The target is a DUF503 domain-containing protein from Mesotoga, or possibly a single domain of it. The site lies where one of its helices runs into a short loop and a strand, presenting aromatic and aliphatic side chains beside a few charged ones.

Target sequence: MHVGYVTYLLRLYGISSLKEKRSIIRPILSDLRRNFNASVVETGKHDSKLEAEITVSMVACKRSELDSLFQSVWQRMIWNGVEVYGEEGEIW

Starting design, a 79-residue minibinder: SKDMNALYNIYMEAFSGMKKINKAVKDSEKILEIVYDYRSQFFLIVFKAIRTGKIDPDKMRKAKDQKLKDAIEKVKANA

This is the structural model for those sequences.
């Protein structure tokens, strides 16, 4: 059994207000919560219009399975048009 | 898929290379601008590949290498 978290460091494009940021981030949080057996929280950059931090934690039986799940989260971030400029976390 | 896994690895290699450059060169506003430009340009290439489903790992690796080389040359010119 392996457990881990990854904080995705995100940059948003074409945003002029925190309201617009929330309209992009909230659906991403909902999508991740619906499609992964994961804890998902926005953990930083709450006052920034241009950046966001979303932390995802998951467990899996195999390390390779957990790695693939975090890669799938990355893919969903990119698909939604947010740049992932960093990933910080630990897997045990 | 295999092509998506390759794209993810290429993407992570691009950021790792830039982290090493930024760490090795004492920070300045000019160096940060070069790093941000590299990131944004490469992100757009990856975004288009994912949105279209047209992932060519060899082409993507060549694009990563060329943009990293360009960024390194700009860093050296401003050191």
């Amino acid at each position: 059994m392996h457990v881990g978290y990854v904080t995705y460091l995100l940059r948003l494009y074409g945003i002029s207000s925190l309201k617009e940021k929330r309209s992009i981030i909230r659906p991403i949080l909902s999508d991740l919560r619906r499609n992964f057996n994961a804890s998902v929280v926005e953990t930083g950059k709450h006052d920034s219009k241009l950046e966001a931090e979303i932390t995802v934690s998951m467990v899996a039986c195999k390390r390779s399975e957990l790695d693939s799940l975090f890669q799938s989260v990355w893919q969903r971030m990119i698909w939604n048009g947010v740049e992932v400029y960093g990933e910080e976390g630990e897997i045990w | 898929s295999k092509d998506m896994n390759a794209l993810y690895n290429i993407y992570m290699e691009a950021f790792s290379g830039m982290k090493k450059i930024n760490k090795a060169v004492k920070d300045s506003e000019k160096i940060l601008e070069i790093v941000y430009d590299y990131r944004s340009q490469f992100f757009l290439i990856v975004f288009k590949a994912i949105r279209t489903g047209k992932i060519d790992p060899d082409k993507m690796r060549k694009a990563k290498d060329q943009k990293l080389k360009d960024a390194i040359e700009k860093v050296k010119a401003n050191a």

The target's helix contributes Gln71, Trp74, Gln75, Ile78 and Trp79, the loop Gly81 and Val82, and the strand Glu83 through Glu87, with Arg11 and Tyr13 nearby. The binder initially meets this surface with Met4, Tyr8, Tyr11, Met12 and Phe15 on its first helix, and Arg39, Phe43, Val46, Phe47, Ile50 and Arg51 on its second. Each candidate is made by mutating the best binder so far, the incumbent, and is compared with it. All structures and verdicts on binding here are predicted, and none is measured.

The first candidate has glutamate in place of Tyr8, leucine in place of Phe43 and lysine in place of Arg51. By the model it is less likely to bind, and it takes no reliable pose. In the incumbent, Tyr8 lies against the target's Gln71 and Trp74 and hydrogen-bonds to Glu87, Phe43 covers Tyr13, Ile78 and Gly81 through Glu83, and Arg51 rests on Trp79 and bonds to its backbone. Any of the three mutations could be responsible.

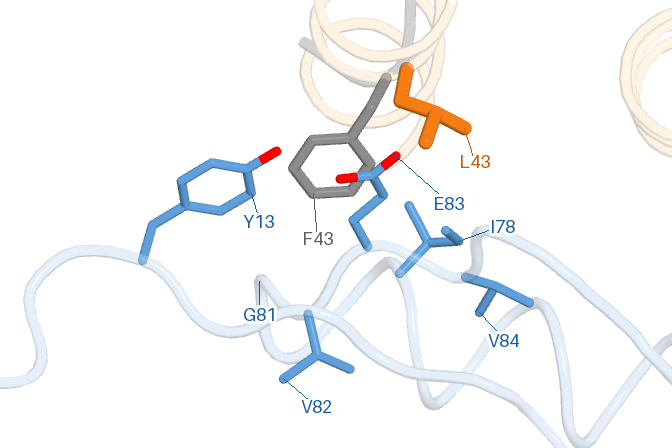
Leucine in place of Phe43, overlaid on the incumbent's pose near target Tyr13, Ile78 and Gly81 through Val84, with the old side chain gray, the new one orange and target residues blue. These views use one predicted model apiece and draw its polar contacts as dashes; some don't hold up in repeat predictions, and the text doesn't count them.

Histidine in place of Asn5, leucine in place of Phe15 and asparagine in place of Phe43 together make binding less likely in the model. Asn5 only grazes the target's Gln71, whereas Phe15 sits against Val84 and Tyr85. A small polar amide may be a poor substitute for the Phe43 ring over the target's loop, but no dependable pose emerges and the three effects cannot be separated.

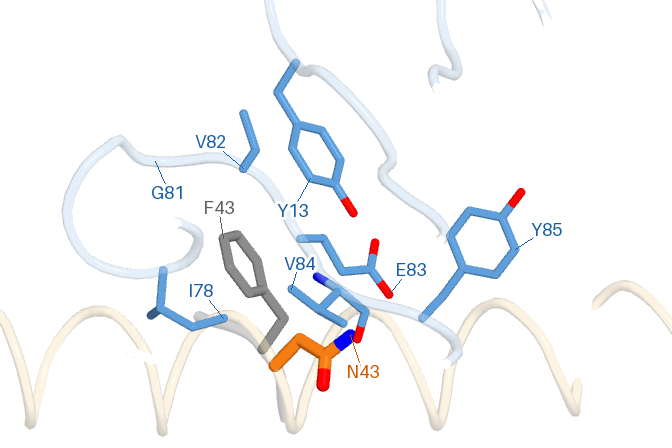
Asparagine in place of Phe43, overlaid on the incumbent's pose near target Tyr13, Ile78 and Gly81 through Tyr85.

With asparagine in place of Tyr8, phenylalanine in place of Tyr11 and methionine in place of Arg51, the candidate is predicted to be less likely to bind. Its placement is uncertain. Each original side chain makes a hydrogen bond to the target: Tyr8 to Glu87, Tyr11 to the backbone of Val84, and Arg51 to the backbone of Trp79. Phenylalanine and methionine side chains cannot donate such bonds, which may contribute.

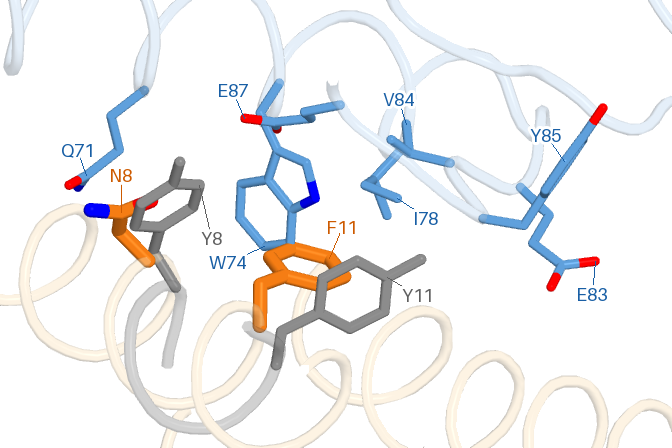
Phenylalanine in place of Tyr11 and asparagine in place of Tyr8, overlaid on the incumbent's pose near target Gln71, Trp74, Val84 and Glu87.

Methionine in place of Tyr11, on its own, leaves the design less likely to bind, by the model. The tyrosine fits against the target's Trp74 and Val84 while bonding to the Val84 backbone. Methionine is hydrophobic but has neither the rigid ring nor the hydroxyl, a plausible reason why the candidate finds no settled pose.

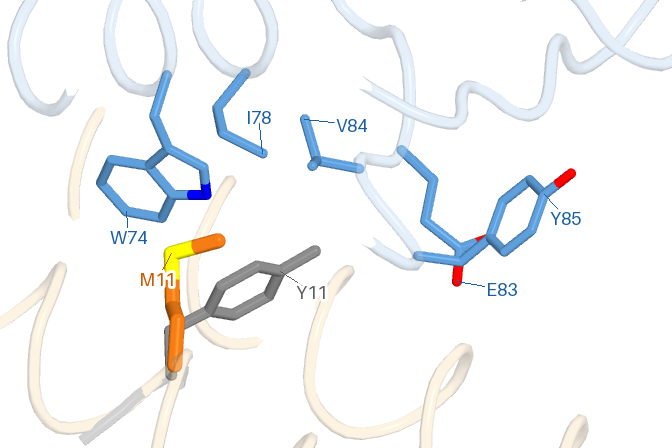
Methionine in place of Tyr11, overlaid on the incumbent's pose near target Trp74, Ile78 and Val84.

On the second helix, leucine in place of Arg39 lowers the modelled likelihood of binding. Arginine forms a salt bridge with the target's Glu83 and lies along Tyr85. The shorter, neutral leucine cannot pair with that acid, which may be why the model cannot place this binder with confidence. The starting design remains the incumbent.

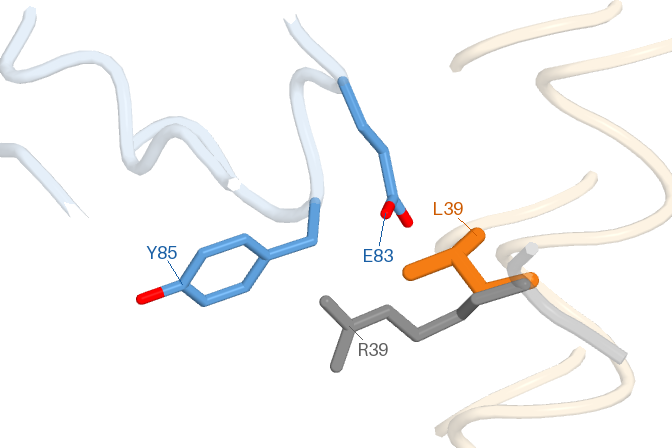
Leucine in place of Arg39, overlaid on the incumbent's pose beside target Glu83 and Tyr85.

A candidate with histidine in place of Ser40 is far more likely to bind, by the model. Serine scarcely reaches the target's Tyr13 and Glu83, while the larger histidine settles against Tyr13, a contact that the binder's Phe43 gives up. Elsewhere, binder Tyr8, Met12 and Tyr36 gain packing with target Glu87, Trp74 and Arg11, respectively. The ring appears to fill an underused space and help both helices seat. This candidate becomes the incumbent.

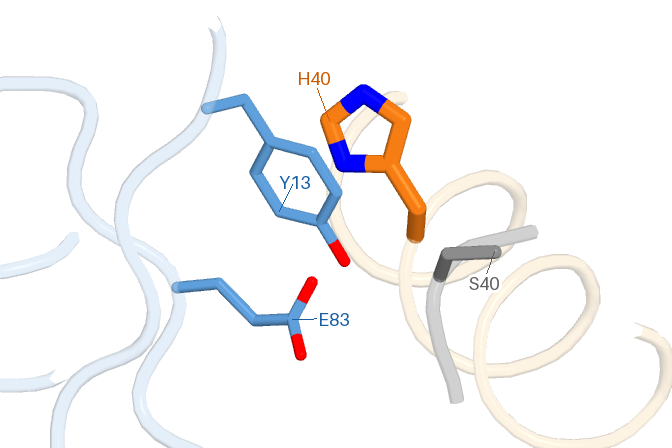
Histidine in place of Ser40, with target Tyr13 and Glu83.

Glutamine in place of Tyr11 makes predicted binding far less likely. Glutamine keeps the hydrogen bond to the target's Val84 backbone and still touches Trp74, but loses the packing against Ile78 and Val84. Binder Met12 also parts from target Trp74, and binder Phe15 from target Glu83. The hydrogen bond alone thus seems insufficient without a ring to cover the surrounding hydrophobic patch.

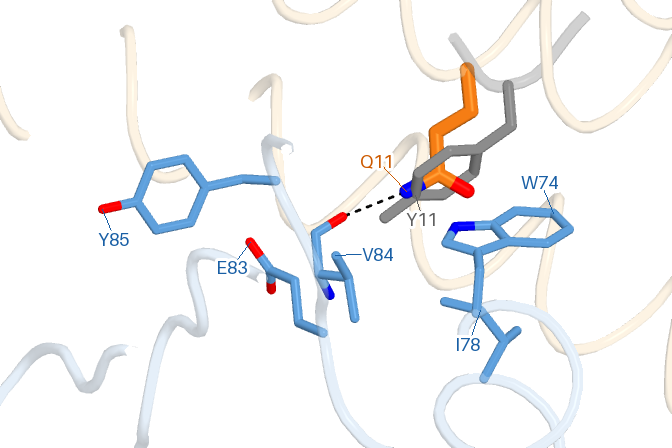
Glutamine in place of Tyr11, with target Trp74, Ile78 and Glu83 through Tyr85.

With lysine in place of Tyr8, the model judges the design less likely to bind. Lysine stays against the target's Trp74 and replaces the hydrogen bond to Glu87 with a salt bridge. However, packing with Gln71 and Glu87 disappears, as does the contact of binder Met12 with Trp74. A complementary charge apparently does not make up for the broad face of the ring.

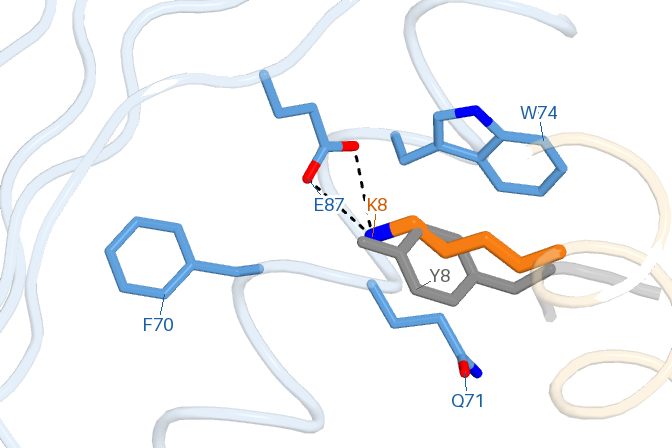
Lysine in place of Tyr8, with target Phe70, Gln71, Trp74 and Glu87.

Phenylalanine in place of Tyr11, now as a single mutation, gives a candidate far less likely to bind, by the model. No reliable pose remains, although only a hydroxyl has been removed. That group bonds to the target's Val84 backbone and probably fixes the ring among Trp74, Ile78 and Val84. Taken with the glutamine result, this suggests that the position needs both ring and hydrogen bond.

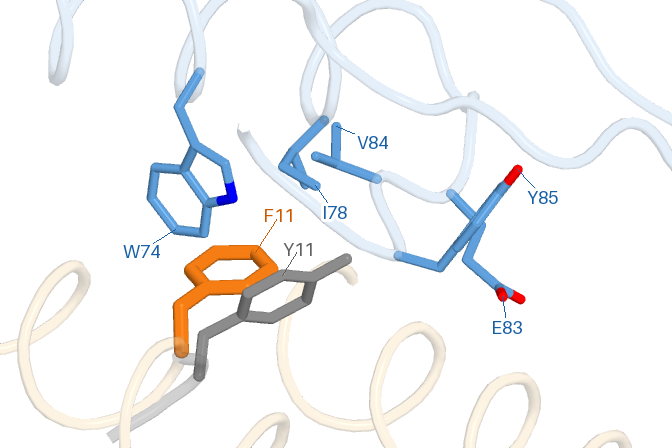
Phenylalanine in place of Tyr11, overlaid on the incumbent's pose near target Trp74, Ile78 and Val84.

The next candidate carries serine in place of Tyr8, and its computed likelihood of binding falls sharply. The model cannot position it with confidence. Serine retains a hydroxyl but is probably too short to span the target's Gln71, Trp74 and Glu87 as tyrosine does. Reach would also explain the milder loss with lysine, which still meets two of them.

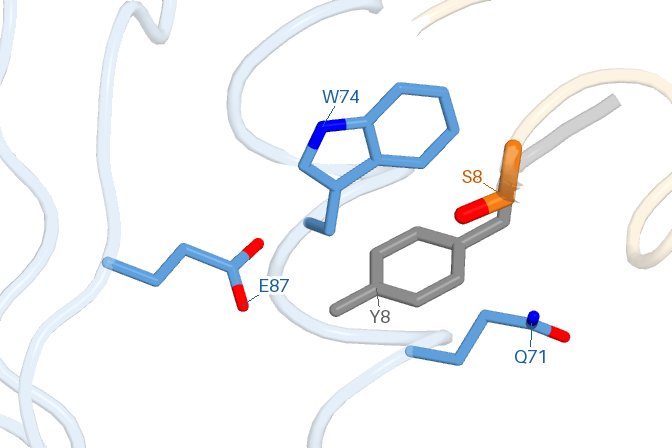
Serine in place of Tyr8, with target Gln71, Trp74 and Glu87.

Leucine in place of Phe15, now as a single mutation, makes the design far more likely to bind, by the model. Phenylalanine touches Glu83, Val84 and Tyr85 on the target's strand, whereas leucine touches only Tyr85. The contacts do not explain the gain, though a smaller side chain may sit more easily here. The same mutation was part of an unfavorable triple on the starting design, so a group's result can mislead about its members. Leu15 joins His40 in the incumbent.

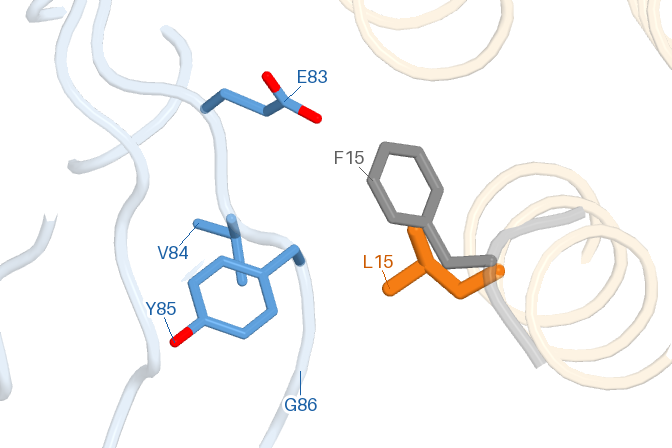
Leucine in place of Phe15, with target Glu83, Val84, Tyr85 and Gly86.

Arginine in place of Phe47 yields a candidate that the model finds far less likely to bind. Phenylalanine covers the target's Ile78 and Gly81, but arginine finds no lasting partner and the binder shifts. Binder His40 loses a hydrogen bond that it makes to target Glu83 in the incumbent, and binder Ile50 leaves target Trp79. A charged group seems ill suited to this nonpolar patch at the end of the target's helix.

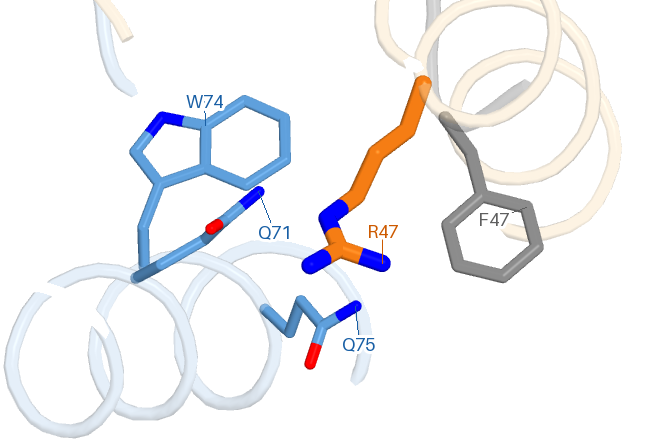
Arginine in place of Phe47, with the incumbent overlaid on the new pose near target Gln71, Trp74 and Gln75.

With lysine in place of Leu7 on the first helix, binding is predicted to be far less likely. The candidate has no dependable pose, yet the leucine only brushes the target's Trp74, so direct contacts account for little of the loss. Leu7 may support the binder's own helical packing, or a charge may be poorly tolerated beside the hydrophobic interface.

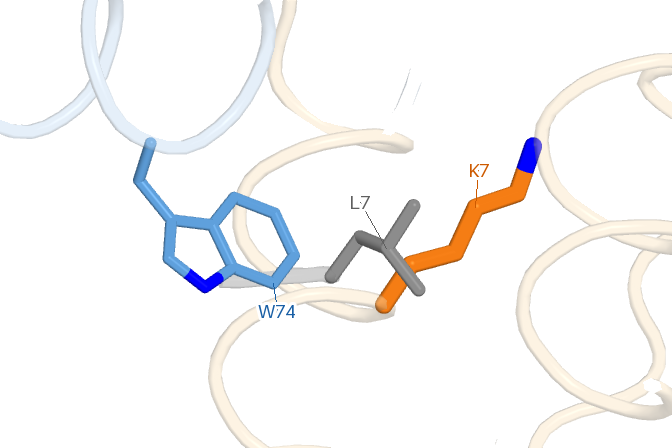
Lysine in place of Leu7, with target Trp74.

Glutamate in place of Asn22, leucine in place of Ile31 and leucine in place of Phe47 together make the design more likely to bind, by the model. Binder positions 22 and 31 have no persistent contact with the target before or after. Leu47 keeps the target's Ile78 and Gly81 and adds Trp79, consistent with a preference for nonpolar side chains there. That is the visible change at the interface, but the other two mutations could act through the binder's fold, so none can be credited alone. All three pass into the incumbent.

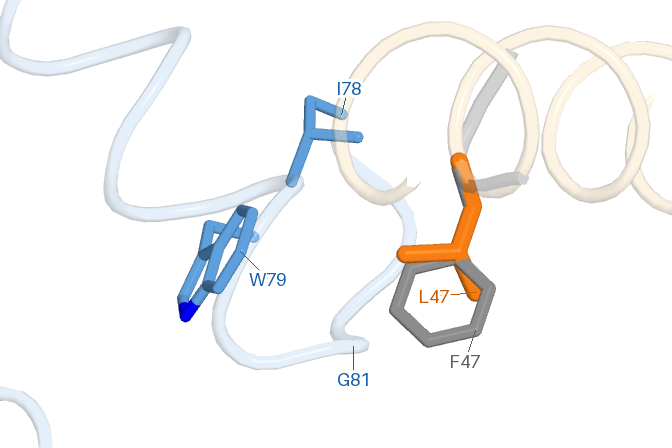
Leucine in place of Phe47, with target Ile78, Trp79 and Gly81.

A candidate combining phenylalanine in place of Tyr11, arginine in place of His40 and lysine in place of Arg51 is less likely to bind in the prediction. Phe11 holds on to the target's Trp74 and Val84 but loses Ile78 and the backbone hydrogen bond. Arg40 stays on target Tyr13 without histidine's bond to Glu83, while Lys51 reproduces both of arginine's contacts with Trp79. The two missing hydrogen bonds are plausible causes, though this candidate isolates neither.

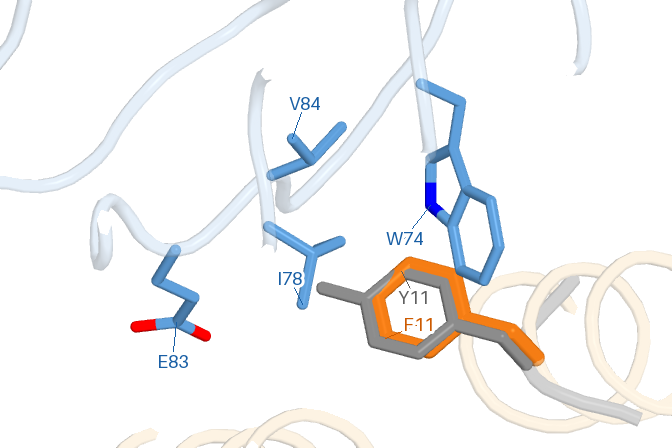
Phenylalanine in place of Tyr11, with target Trp74, Ile78, Glu83 and Val84.

Applied alone to the same incumbent, phenylalanine in place of Tyr11 also makes binding less likely, by the model. The ring leaves the target's Trp74, Ile78 and Val84 and lies instead against Val59, outside the site, while binder Ile50 loses target Gln75 and Trp79. The hydroxyl again appears to help hold the binder in register.

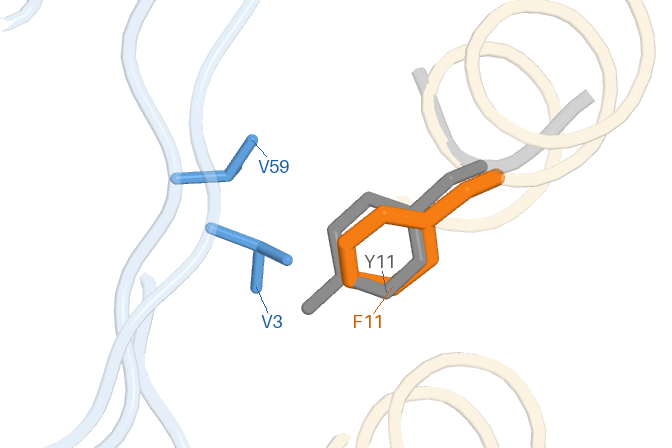
Phenylalanine in place of Tyr11, with the incumbent overlaid on the new pose near target Val3 and Val59.

Isoleucine in place of Val46 leaves the design about as likely to bind as before, by the model. Both branched, nonpolar side chains rest against the target's Trp74. The extra carbon seems to be accommodated without reaching a new partner, and the incumbent keeps valine.

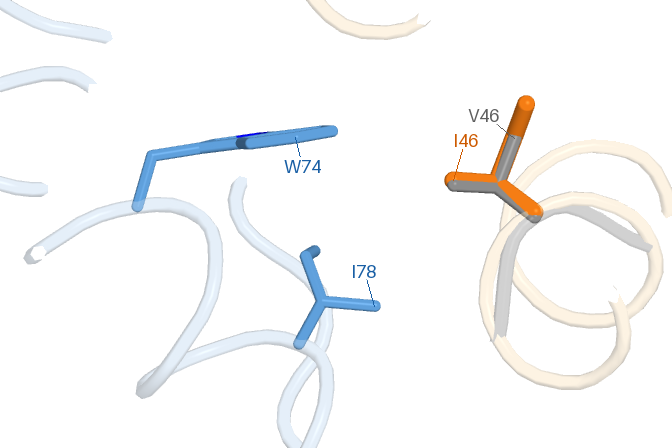
Isoleucine in place of Val46, with target Trp74 and Ile78.

With isoleucine in place of Arg39, the candidate is computed to be far less likely to bind, and its pose is unresolved. In the incumbent, arginine lies against the target's Glu83 and Tyr85 and forms a salt bridge with Glu83, despite the like charge of target Arg11 nearby. Both nonpolar replacements at this position fare worse, suggesting that arginine's reach and charge pairing outweigh any repulsion.

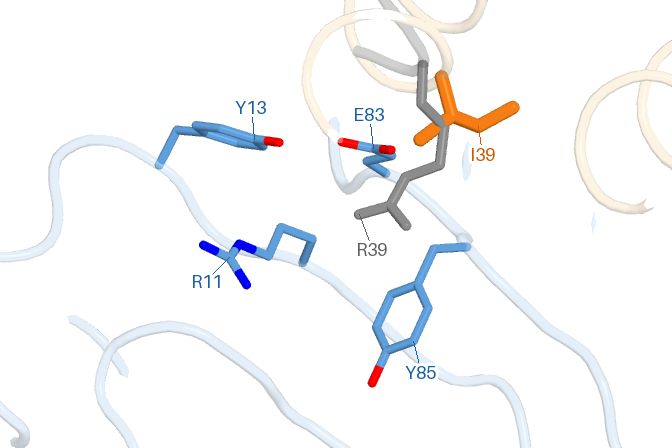
Isoleucine in place of Arg39, overlaid on the incumbent's pose near target Arg11, Tyr13, Glu83 and Tyr85.

Aspartate in place of Tyr36, on the second helix, leaves the predicted likelihood of binding essentially unchanged. Tyrosine only skims the target's Arg11 and Tyr13 in this incumbent, whereas aspartate forms a salt bridge with Arg11. At the rim of an interface, such a pair may gain little over the contacts each charge makes with water. The mutation is not kept.

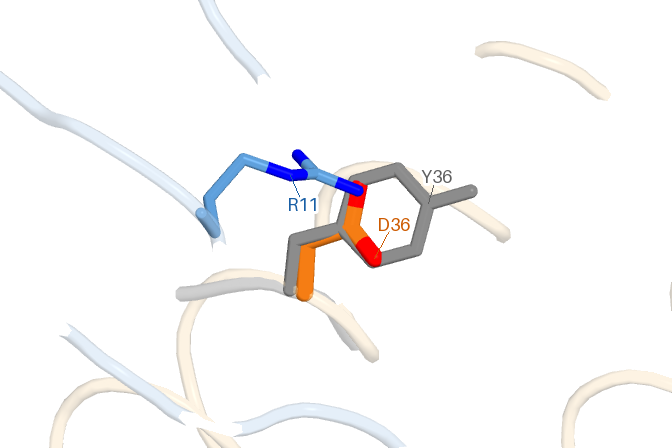
Aspartate in place of Tyr36, with target Arg11.

The best design overall differs from the start in having Leu15, Glu22, Leu31, His40 and Leu47. By the model it is far more likely to bind than the starting design, and its interface is predicted with confidence.

Final sequence: SKDMNALYNIYMEALSGMKKIEKAVKDSEKLLEIVYDYRHQFFLIVLKAIRTGKIDPDKMRKAKDQKLKDAIEKVKANA

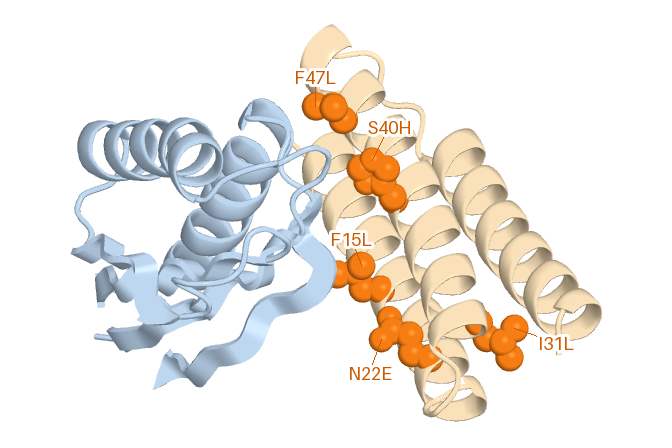
The whole final complex, with the target pale blue, the binder pale orange and the side chains that differ from the start as orange spheres.

Against this target, the predictions favor a binder that covers the hydrophobic surface around Trp74, Ile78 and Trp79 while making specific polar contacts along the adjoining strand. On the binder's first helix, they favor tyrosine at position 11, with its ring on that surface and its hydroxyl on the target's Val84 backbone, and tyrosine at position 8, spanning target Gln71, Trp74 and Glu87. Leucine is preferred to phenylalanine at position 15, beside target Tyr85. On the second helix, they favor arginine at 39 to pair with target Glu83, and histidine at 40 to meet both Tyr13 and Glu83.

Nonpolar side chains at binder positions 43, 46, 47 and 50 complete the modelled cover, with valine or isoleucine serving about equally at 46. Arg51 bonds to the target's Trp79 backbone, and binder Met4 and Met12 add packing on target Gln75 and Glu87. Support is thinner for Phe43, Leu47 and Arg51, which are exchanged or introduced only in combinations, and Met4, Met12 and Ile50 are never varied. The predictions disfavor removing either the ring or the hydroxyl at binder position 11, a short side chain or lysine at 8, an aliphatic one at 39, and a positive charge at 7 or 47. They also give no reason to prefer a side chain merely because it touches more residues or adds a salt bridge at the rim.